# Fitting a nanobody to a DUF6894 domain

Acidic side chains are costly to strip of water, whereas hydrophobic ones favor burial. A binder had to accommodate both, side by side, on this DUF6894 domain-containing protein from Sphingomonadaceae. The structures were computed, and every effect on binding described here came from calculation rather than experiment.

Target sequence: MPRFFFHVHNGHGETHDDEGLDLPGQSHARSVAIDSIRSILAEEARHGLIDLQGHIDITEGADVLFTIAFTEAFELKLPVGSNA

Starting nanobody (VHH) sequence: QVQLQESGGGLVQAGGSLRLSCAASGSNYTFVAMGWYRQAPGKEREFVAGIFATRDPFYADSVKGRFTISRDNAKNTVYLQMNSLKPEDTAVYYCAVRAFSFLPRGVSPFDPSNYWGQGTQVTVSS

Co-folded model of the target and the binder:
């Protein structure tokens, strides 16, 4: 079973994933990344911060397989008439 | 500071059922993913089933249709219902959780860590 690593970049620094997680495939790794972003930002939102700057790099070994931007984890709906 | 309490293992005949439980505890943690791995004698530890905080499950091919994973987010507890058990399911089953800590002020809240239970024996007799 492949092991995927989730390195978090929040625009101010990197948190390196030294342990990784064994998952059946890349679609599962994508789901873990999305859930991780949502969990991180939900906690920040409790303290009054919504900061979508950042991404998670998903690696297997040394290779970056794909990247998930924090903005990809959410569907934003803004009040009608606030955007032109 | 995450503690995992596993239960529900034991001896069962082939075709029978068991339900495993794992309760995760720890102040200042968010549990992103919870799941089960197993290790049979002489084999490497293998993934069995996992579940996200959204309660979206995923399974190894060898257990699909026979095992059902679920979680209770209020109790931070993950369950594995194992039906139609086979002798090849005999293993030590390990609870695993992936968590983020809410660190003291001024430290990043993005420090992911995996936590493992001590394991519970499941034995399926023919």
């Amino acid at each position: 079973m492949p092991r995927f690593f989730f390195h978090v970049h929040n625009g101010h620094g990197e948190t390196h994933d030294d342990e990784g997680l064994d998952l059946p495939g890349q679609s599962h790794a994508r789901s873990v990344a999305i859930d991780s972003i949502r969990s991180i930002l939900a906690e920040e939102a409790r303290h009054g911060l919504i900061d979508l700057q950042g991404h998670i790099d998903i690696t297997e070994g040394a290779d970056v397989l794909f990247t998930i931007a924090f903005t990809e984890a959410f569907e934003l709906k803004l009040p009608v008439g606030s955007n032109a | 500071q995450v503690q995992l309490q596993e239960s529900g293992g034991g001896l069962v005949q082939a075709g029978g059922s068991l339900r495993l439980s794992c309760a995760a505890s720890g102040s200042n943690y968010t549990f992103v993913a919870m799941g089960w791995y197993r290790q049979a004698p002489g084999k490497e530890r293998e993934f069995v089933a996992g579940i996200f905080a959204t309660r979206d499950p995923f399974y190894a091919d060898s257990v699909k249709g026979r095992f059902t994973i679920s979680r209770d987010n209020a109790k931070n507890t993950v369950y594995l219902q194992m039906n139609s058990l086979k002798p090849e399911d005999t293993a030590v089953y390990y609870c695993a959780v992936r968590a983020f800590s809410f660190l003291p002020r001024g430290v990043s809240p993005f420090d992911p860590s995996n936590y493992w239970g001590q394991g519970t024996q499941v034995t399926v007799s023919s």

Numbering runs sequentially along each chain, not by an antibody scheme. In the starting model, the binder's CDR2 residues F52 and F58 packed against target S31 and V32 and target L23, P24 and H28, respectively. In CDR3, F100 and F110 covered target I40, and R98 formed a salt bridge with target D17.

Each candidate was made by changing the reference, the best binder so far, and was compared with it.

## Candidate 1: F58E and R98I

For the variant with F58E and R98I, we would expect weaker binding than the reference's. No reliable pose emerged. One change put a charge where a ring had covered target L23 and P24, and the other removed the charge paired with target D17. Either could have been responsible, and neither was kept.

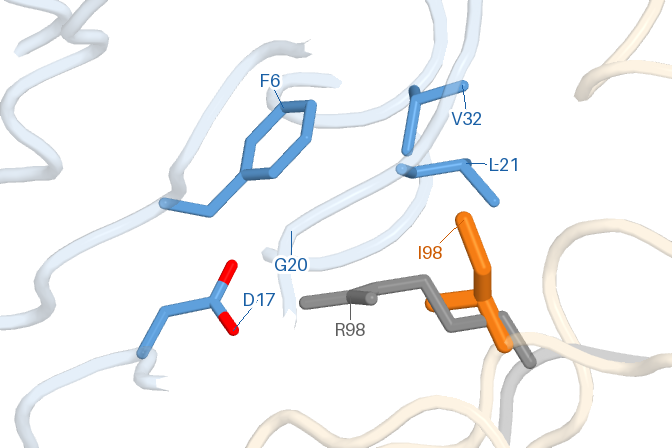
R98I near target D17, G20 and L21, with the old side chain gray, the new one orange and target residues blue. The close-ups each come from a single predicted structure, whose polar contacts are dashed; the text goes by what most predictions agree on, which may be fewer bonds.

## Candidate 2: T30S and P112L

When T30S and P112L were introduced, the predicted complex was tighter. In CDR3, proline 112 had only grazed target T15, whereas leucine packed against target D17. Position 30, in CDR1, stayed at the fringe near target S39. Leucine's longer reach was a plausible cause, though it was not tested alone. This candidate became the reference.

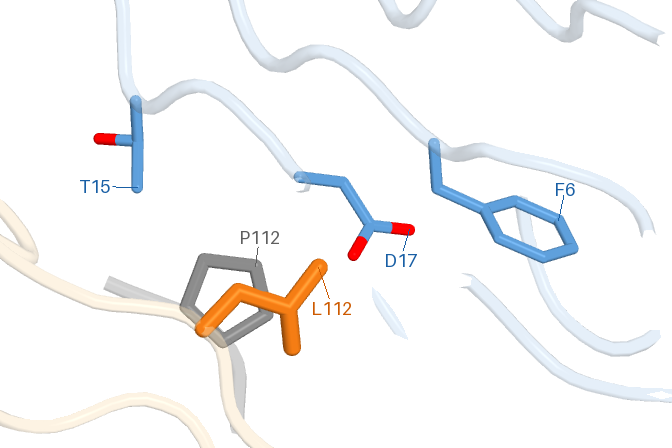
P112L beside target F6, T15 and D17.

## Candidate 3: R98N, F100A, D111Y and L112A

Introducing R98N, F100A, D111Y and L112A sharply lowered the predicted affinity. The model yielded no dependable pose. These CDR3 changes removed the charge facing target D17, the ring over target V8, S36 and I40, and the newly added leucine, so blame could not be apportioned. All were dropped.

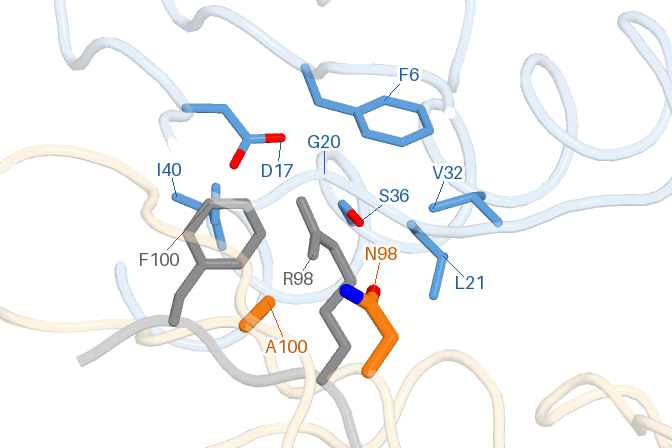
R98N and F100A with target D17, L21, S36 and I40.

## Candidate 4: R98K

Introduced into the reference, R98K produced a large gain in predicted binding. Arginine had paired with target D17, hydrogen-bonded to the backbone of target G20 and packed against target L21. Lysine instead lay against target F6 and V32, while binder L112 gained contact with target S36.

The slimmer side chain may have fitted this partly hydrophobic spot better while keeping a positive charge near the acid. Later models often showed lysine paired with target D17, so the new packing was probably not the whole explanation. R98K was carried forward.

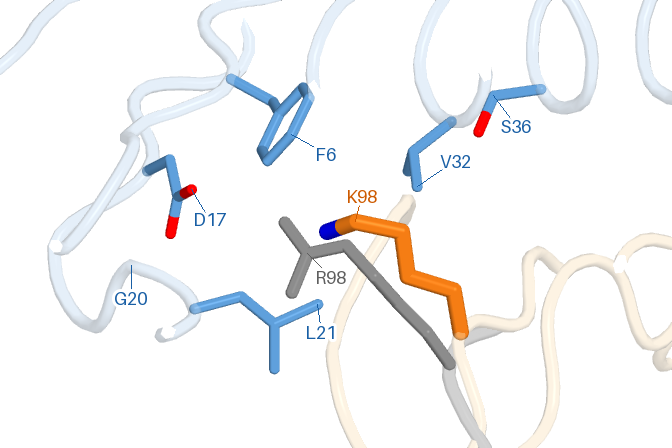
R98K among target F6, D17, G20, L21 and V32.

## Candidate 5: T54S and F58Y

In this binder, T54S with F58Y was a predicted setback. Both lay in CDR2. Serine, like threonine, only brushed target D35. Tyrosine kept the packing on target L23 and P24 but lost target H28, and binder V32 lost its packing on target D35 and S39. Polar contacts gained elsewhere apparently did not compensate, and the reference stood.

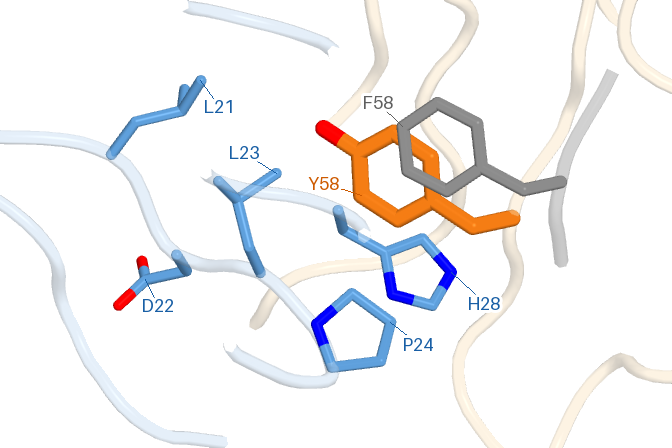
F58Y beside target L23, P24 and H28.

## Candidate 6: F52L and S108T

With F52L and S108T, binding was expected to be on par with the reference's. Leucine kept contact with target V32 and exchanged target S31 and D35 for H28. Position 108, in CDR3, made no lasting contact in either form. An aliphatic side chain thus seemed tolerable at 52 here, but the pair was not adopted.

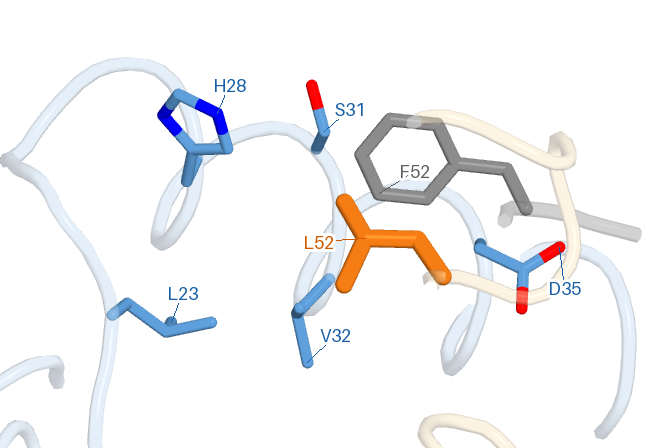
F52L near target H28, S31, V32 and D35.

## Candidate 7: T54K and F110Y

With T54K and F110Y in place, the modelled complex was much weaker. Lysine brought a positive charge close to target R38, a likely source of repulsion. Tyrosine kept target I40 and gained a hydrogen bond to target E44, but gave up phenylalanine's packing on target V8. Both changes were discarded.

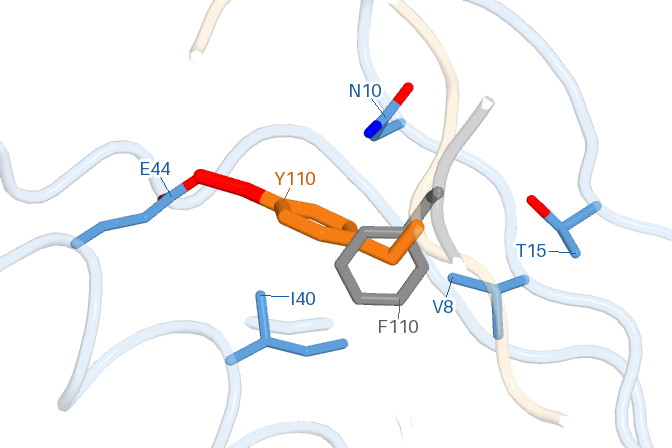
F110Y with target V8, N10, T15, I40 and E44.

## Candidate 8: A53K, F58S, F100W and R105N

Introducing A53K, F58S, F100W and R105N lowered the computed affinity. The pose shifted. Lysine formed a salt bridge with target D35, and tryptophan reached target V8 and T15. However, serine no longer covered target L23 and P24, and asparagine lost the salt bridges from CDR3 residue R105 to target E44 and D51. The losses probably outweighed the gains, and nothing was retained.

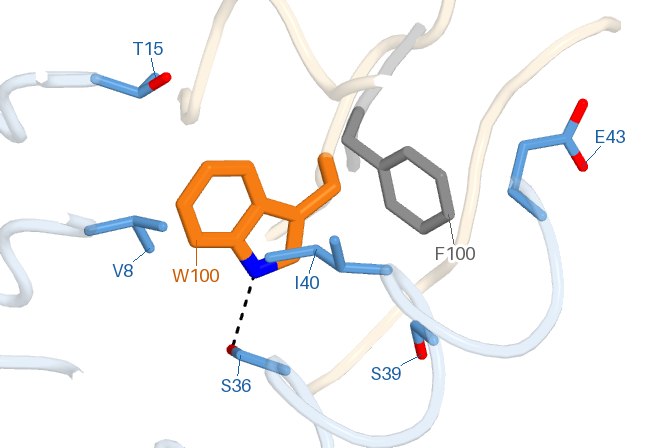
F100W among target V8, T15, S36 and I40.

## Candidate 9: A33N, A53P, F102L and R105Y

Together, A33N, A53P, F102L and R105Y produced a large loss in predicted binding. Asparagine packed against target V32, but proline, which has no backbone NH, lost alanine's hydrogen bond to target D35. In CDR3, leucine kept target E43 while losing E44 and H47. Tyrosine hydrogen-bonded to target E43 and H47 but could not reproduce arginine's salt bridges. The reference remained.

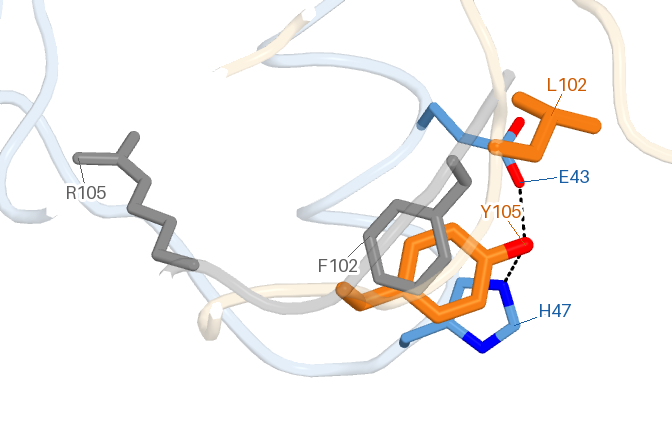
R105Y and F102L near target E43 and H47, with the old binder superimposed on the new pose.

## Candidate 10: V32Y, F52L, R105L and D111S

The combination of V32Y, F52L, R105L and D111S was a major setback for predicted binding. In CDR1, tyrosine added a hydrogen bond to target S39. The pose moved, however, leaving binder L52 packed only against target H28, and binder L105 and S111 without steady partners. Losing arginine's polar network may have contributed. The set was dropped.

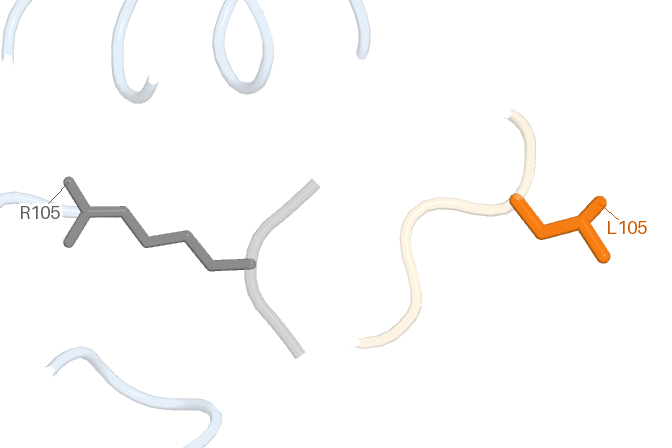
R105L, with the old binder overlaid on the new pose and no target residue near enough to draw.

## Candidate 11: V32L, A53L, F100L and R105G

For the variant carrying V32L, A53L, F100L and R105G, we would expect far weaker binding. In a shifted pose, binder L32 lost target S39, binder L53 lost the backbone hydrogen bond to target D35, and binder L100 retained only target I40. Glycine offered a backbone hydrogen bond to target H47 in place of arginine's salt bridges. With no single cause identifiable, all were set aside.

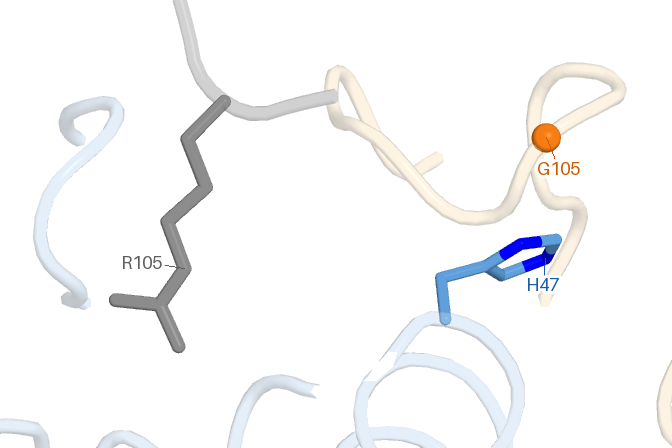
R105G near target H47, with the old binder superimposed on the new pose.

## Candidate 12: Y29T, T54S, F58Y and P109S

When Y29T, T54S, F58Y and P109S were introduced, the predicted complex was tighter. The binder settled into a different pose. Serine 54 now hydrogen-bonded to target D35, and tyrosine 58 bonded to the backbone of target D22 while still covering L23 and P24. Binder S30 gained a hydrogen bond to target S39.

T54S and F58Y had fared worse by themselves in candidate 5, so the difference lay with Y29T in CDR1, P109S in CDR3, or both. Neither position made substantial contact, which suggested an indirect effect on loop shape. All four changes entered the reference.

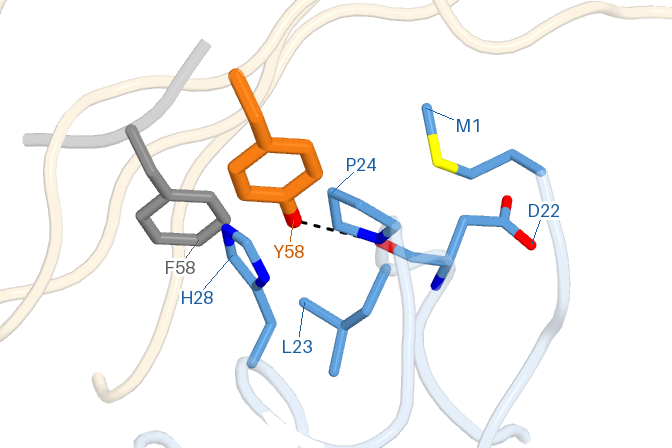
F58Y beside target D22, L23, P24 and H28.

## Candidate 13: R55A, K98H, V107F and S109P

Introducing R55A, K98H, V107F and S109P greatly reduced the predicted affinity. In CDR2, alanine lost arginine's hydrogen bonds to target S27 and S31. Histidine, largely uncharged at neutral pH, lost lysine's salt bridge to target D17. Phenylalanine met the same target residues as valine had (E44, H47 and L49), and proline gained target T15 and I40. The polar losses were the likelier cause, and the reference was unchanged.

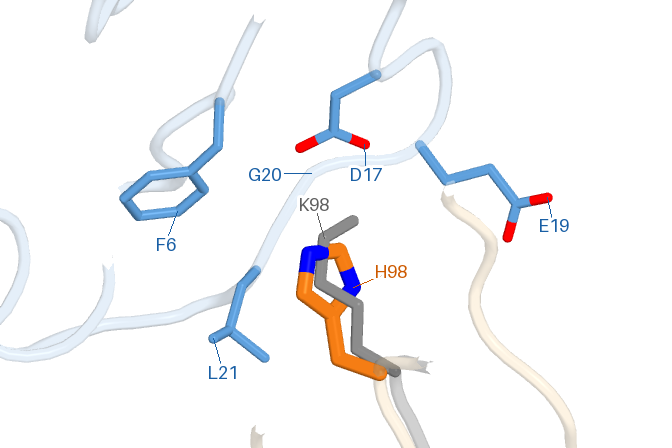
K98H near target D17, G20 and L21.

## Candidate 14: R105G

On its own, R105G produced a loss in predicted binding. In the reference's new pose, neither arginine nor glycine touched the target consistently, so direct contacts did not explain the result. Binder R55 did lose contacts with target S27 and H28. Glycine may have loosened CDR3, or the charge may have helped at a distance. Arginine stayed.

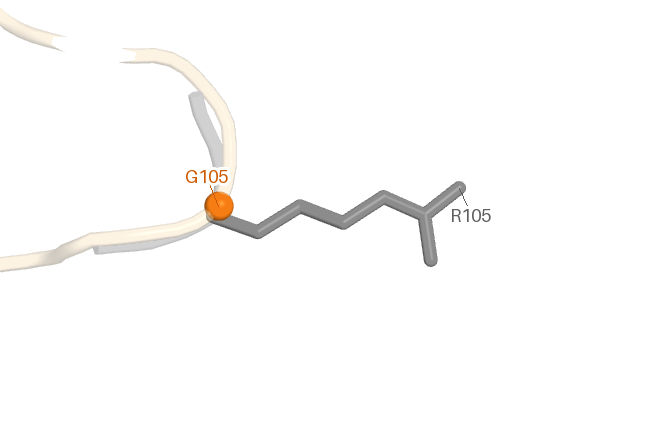
R105G, with no target residue close enough to be shown.

## Candidate 15: F100L and G106P

F100L with G106P was a setback for computed binding. Leucine packed against target S36 and I40 as phenylalanine had, and position 106 remained clear of the target. The contacts gave little explanation, although a smaller side chain or a stiffer CDR3 could have impaired the fit. Neither change was kept.

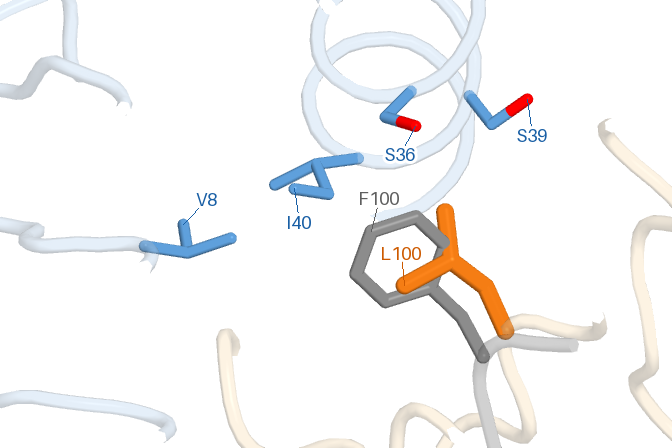
F100L beside target S36 and I40.

## Candidate 16: F52L, K98H, F100I and S113Y

With F52L, K98H, F100I and S113Y, binding was expected to be much weaker than the reference's. Leucine lost target L23 and S31, histidine again lacked the salt bridge to target D17, and binder S54 let go of target D35. Isoleucine preserved the contacts with target S36 and I40. Tyrosine's added packing on target E19 apparently fell short of compensating, and the set was discarded.

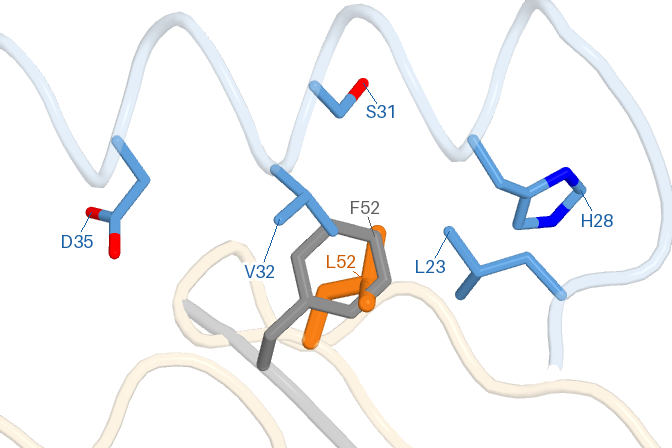
F52L with target L23, H28, S31 and V32.

## Candidate 17: V32L

When V32L was introduced, the predicted complex was about as tight as before. The binder's valine had only skimmed the target helix, whereas leucine packed against target V32, D35 and S36. More contact on this partly polar surface brought no evident benefit, so valine was retained.

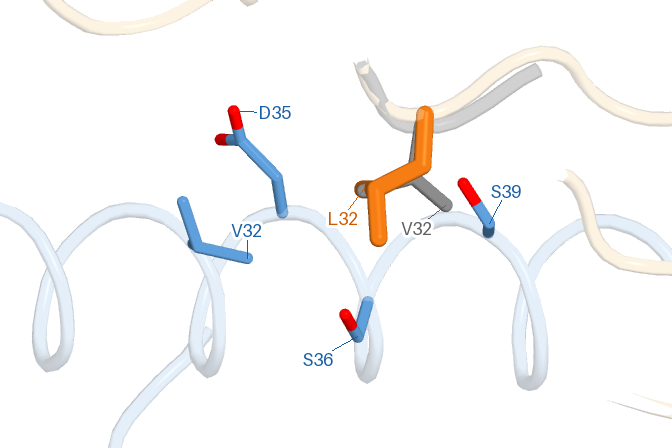
Binder V32L beside target V32, D35, S36 and S39.

## What the predictions favor

The best design was candidate 12, which carried Y29T, T30S, T54S, F58Y, R98K, P109S and P112L. Its modelled interface was confident, and its predicted binding far exceeded that of the starting nanobody.

Final sequence: QVQLQESGGGLVQAGGSLRLSCAASGSNTSFVAMGWYRQAPGKEREFVAGIFASRDPYYADSVKGRFTISRDNAKNTVYLQMNSLKPEDTAVYYCAVKAFSFLPRGVSSFDLSNYWGQGTQVTVSS

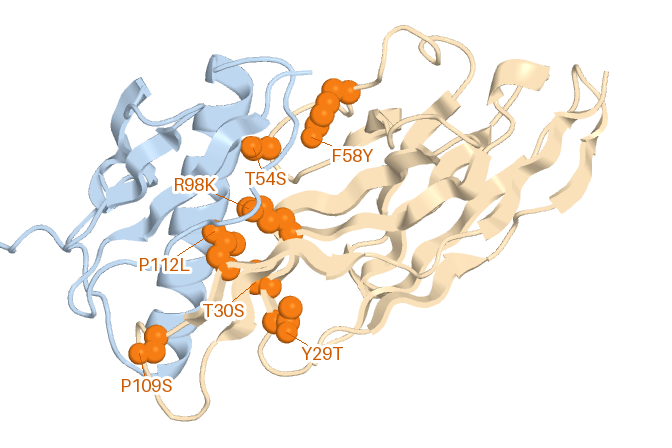
The final complex, with the target pale blue, the binder pale orange and side chains that differ from the start shown as orange spheres.

The clearest preference was for lysine at binder position 98, where a slim, positive side chain could reach target D17 beside L21. The predictions also favored keeping R105, even without a steady contact.

Aromatic residues supplied much of the modelled packing: binder F52 on target L23 and V32, Y58 on target L23 and P24, and F100, F102 and F110 around target I40. Binder V107 covered target H47 and L49, and L112 lay against target D17. Polar side chains completed the fit, with binder S30 bonding to target S39, S54 to target D35, and R55 to target S27 and S31. Most of these assignments rested on contacts or grouped changes, and S54 with Y58 helped only in combination with T29 and S109.

The predictions argued against an uncharged residue at 98, a positive charge at 54 near target R38, and loss of the ring at 58 or 100, although each was tested only alongside other changes. They did not reward extra contact for its own sake, as V32L showed.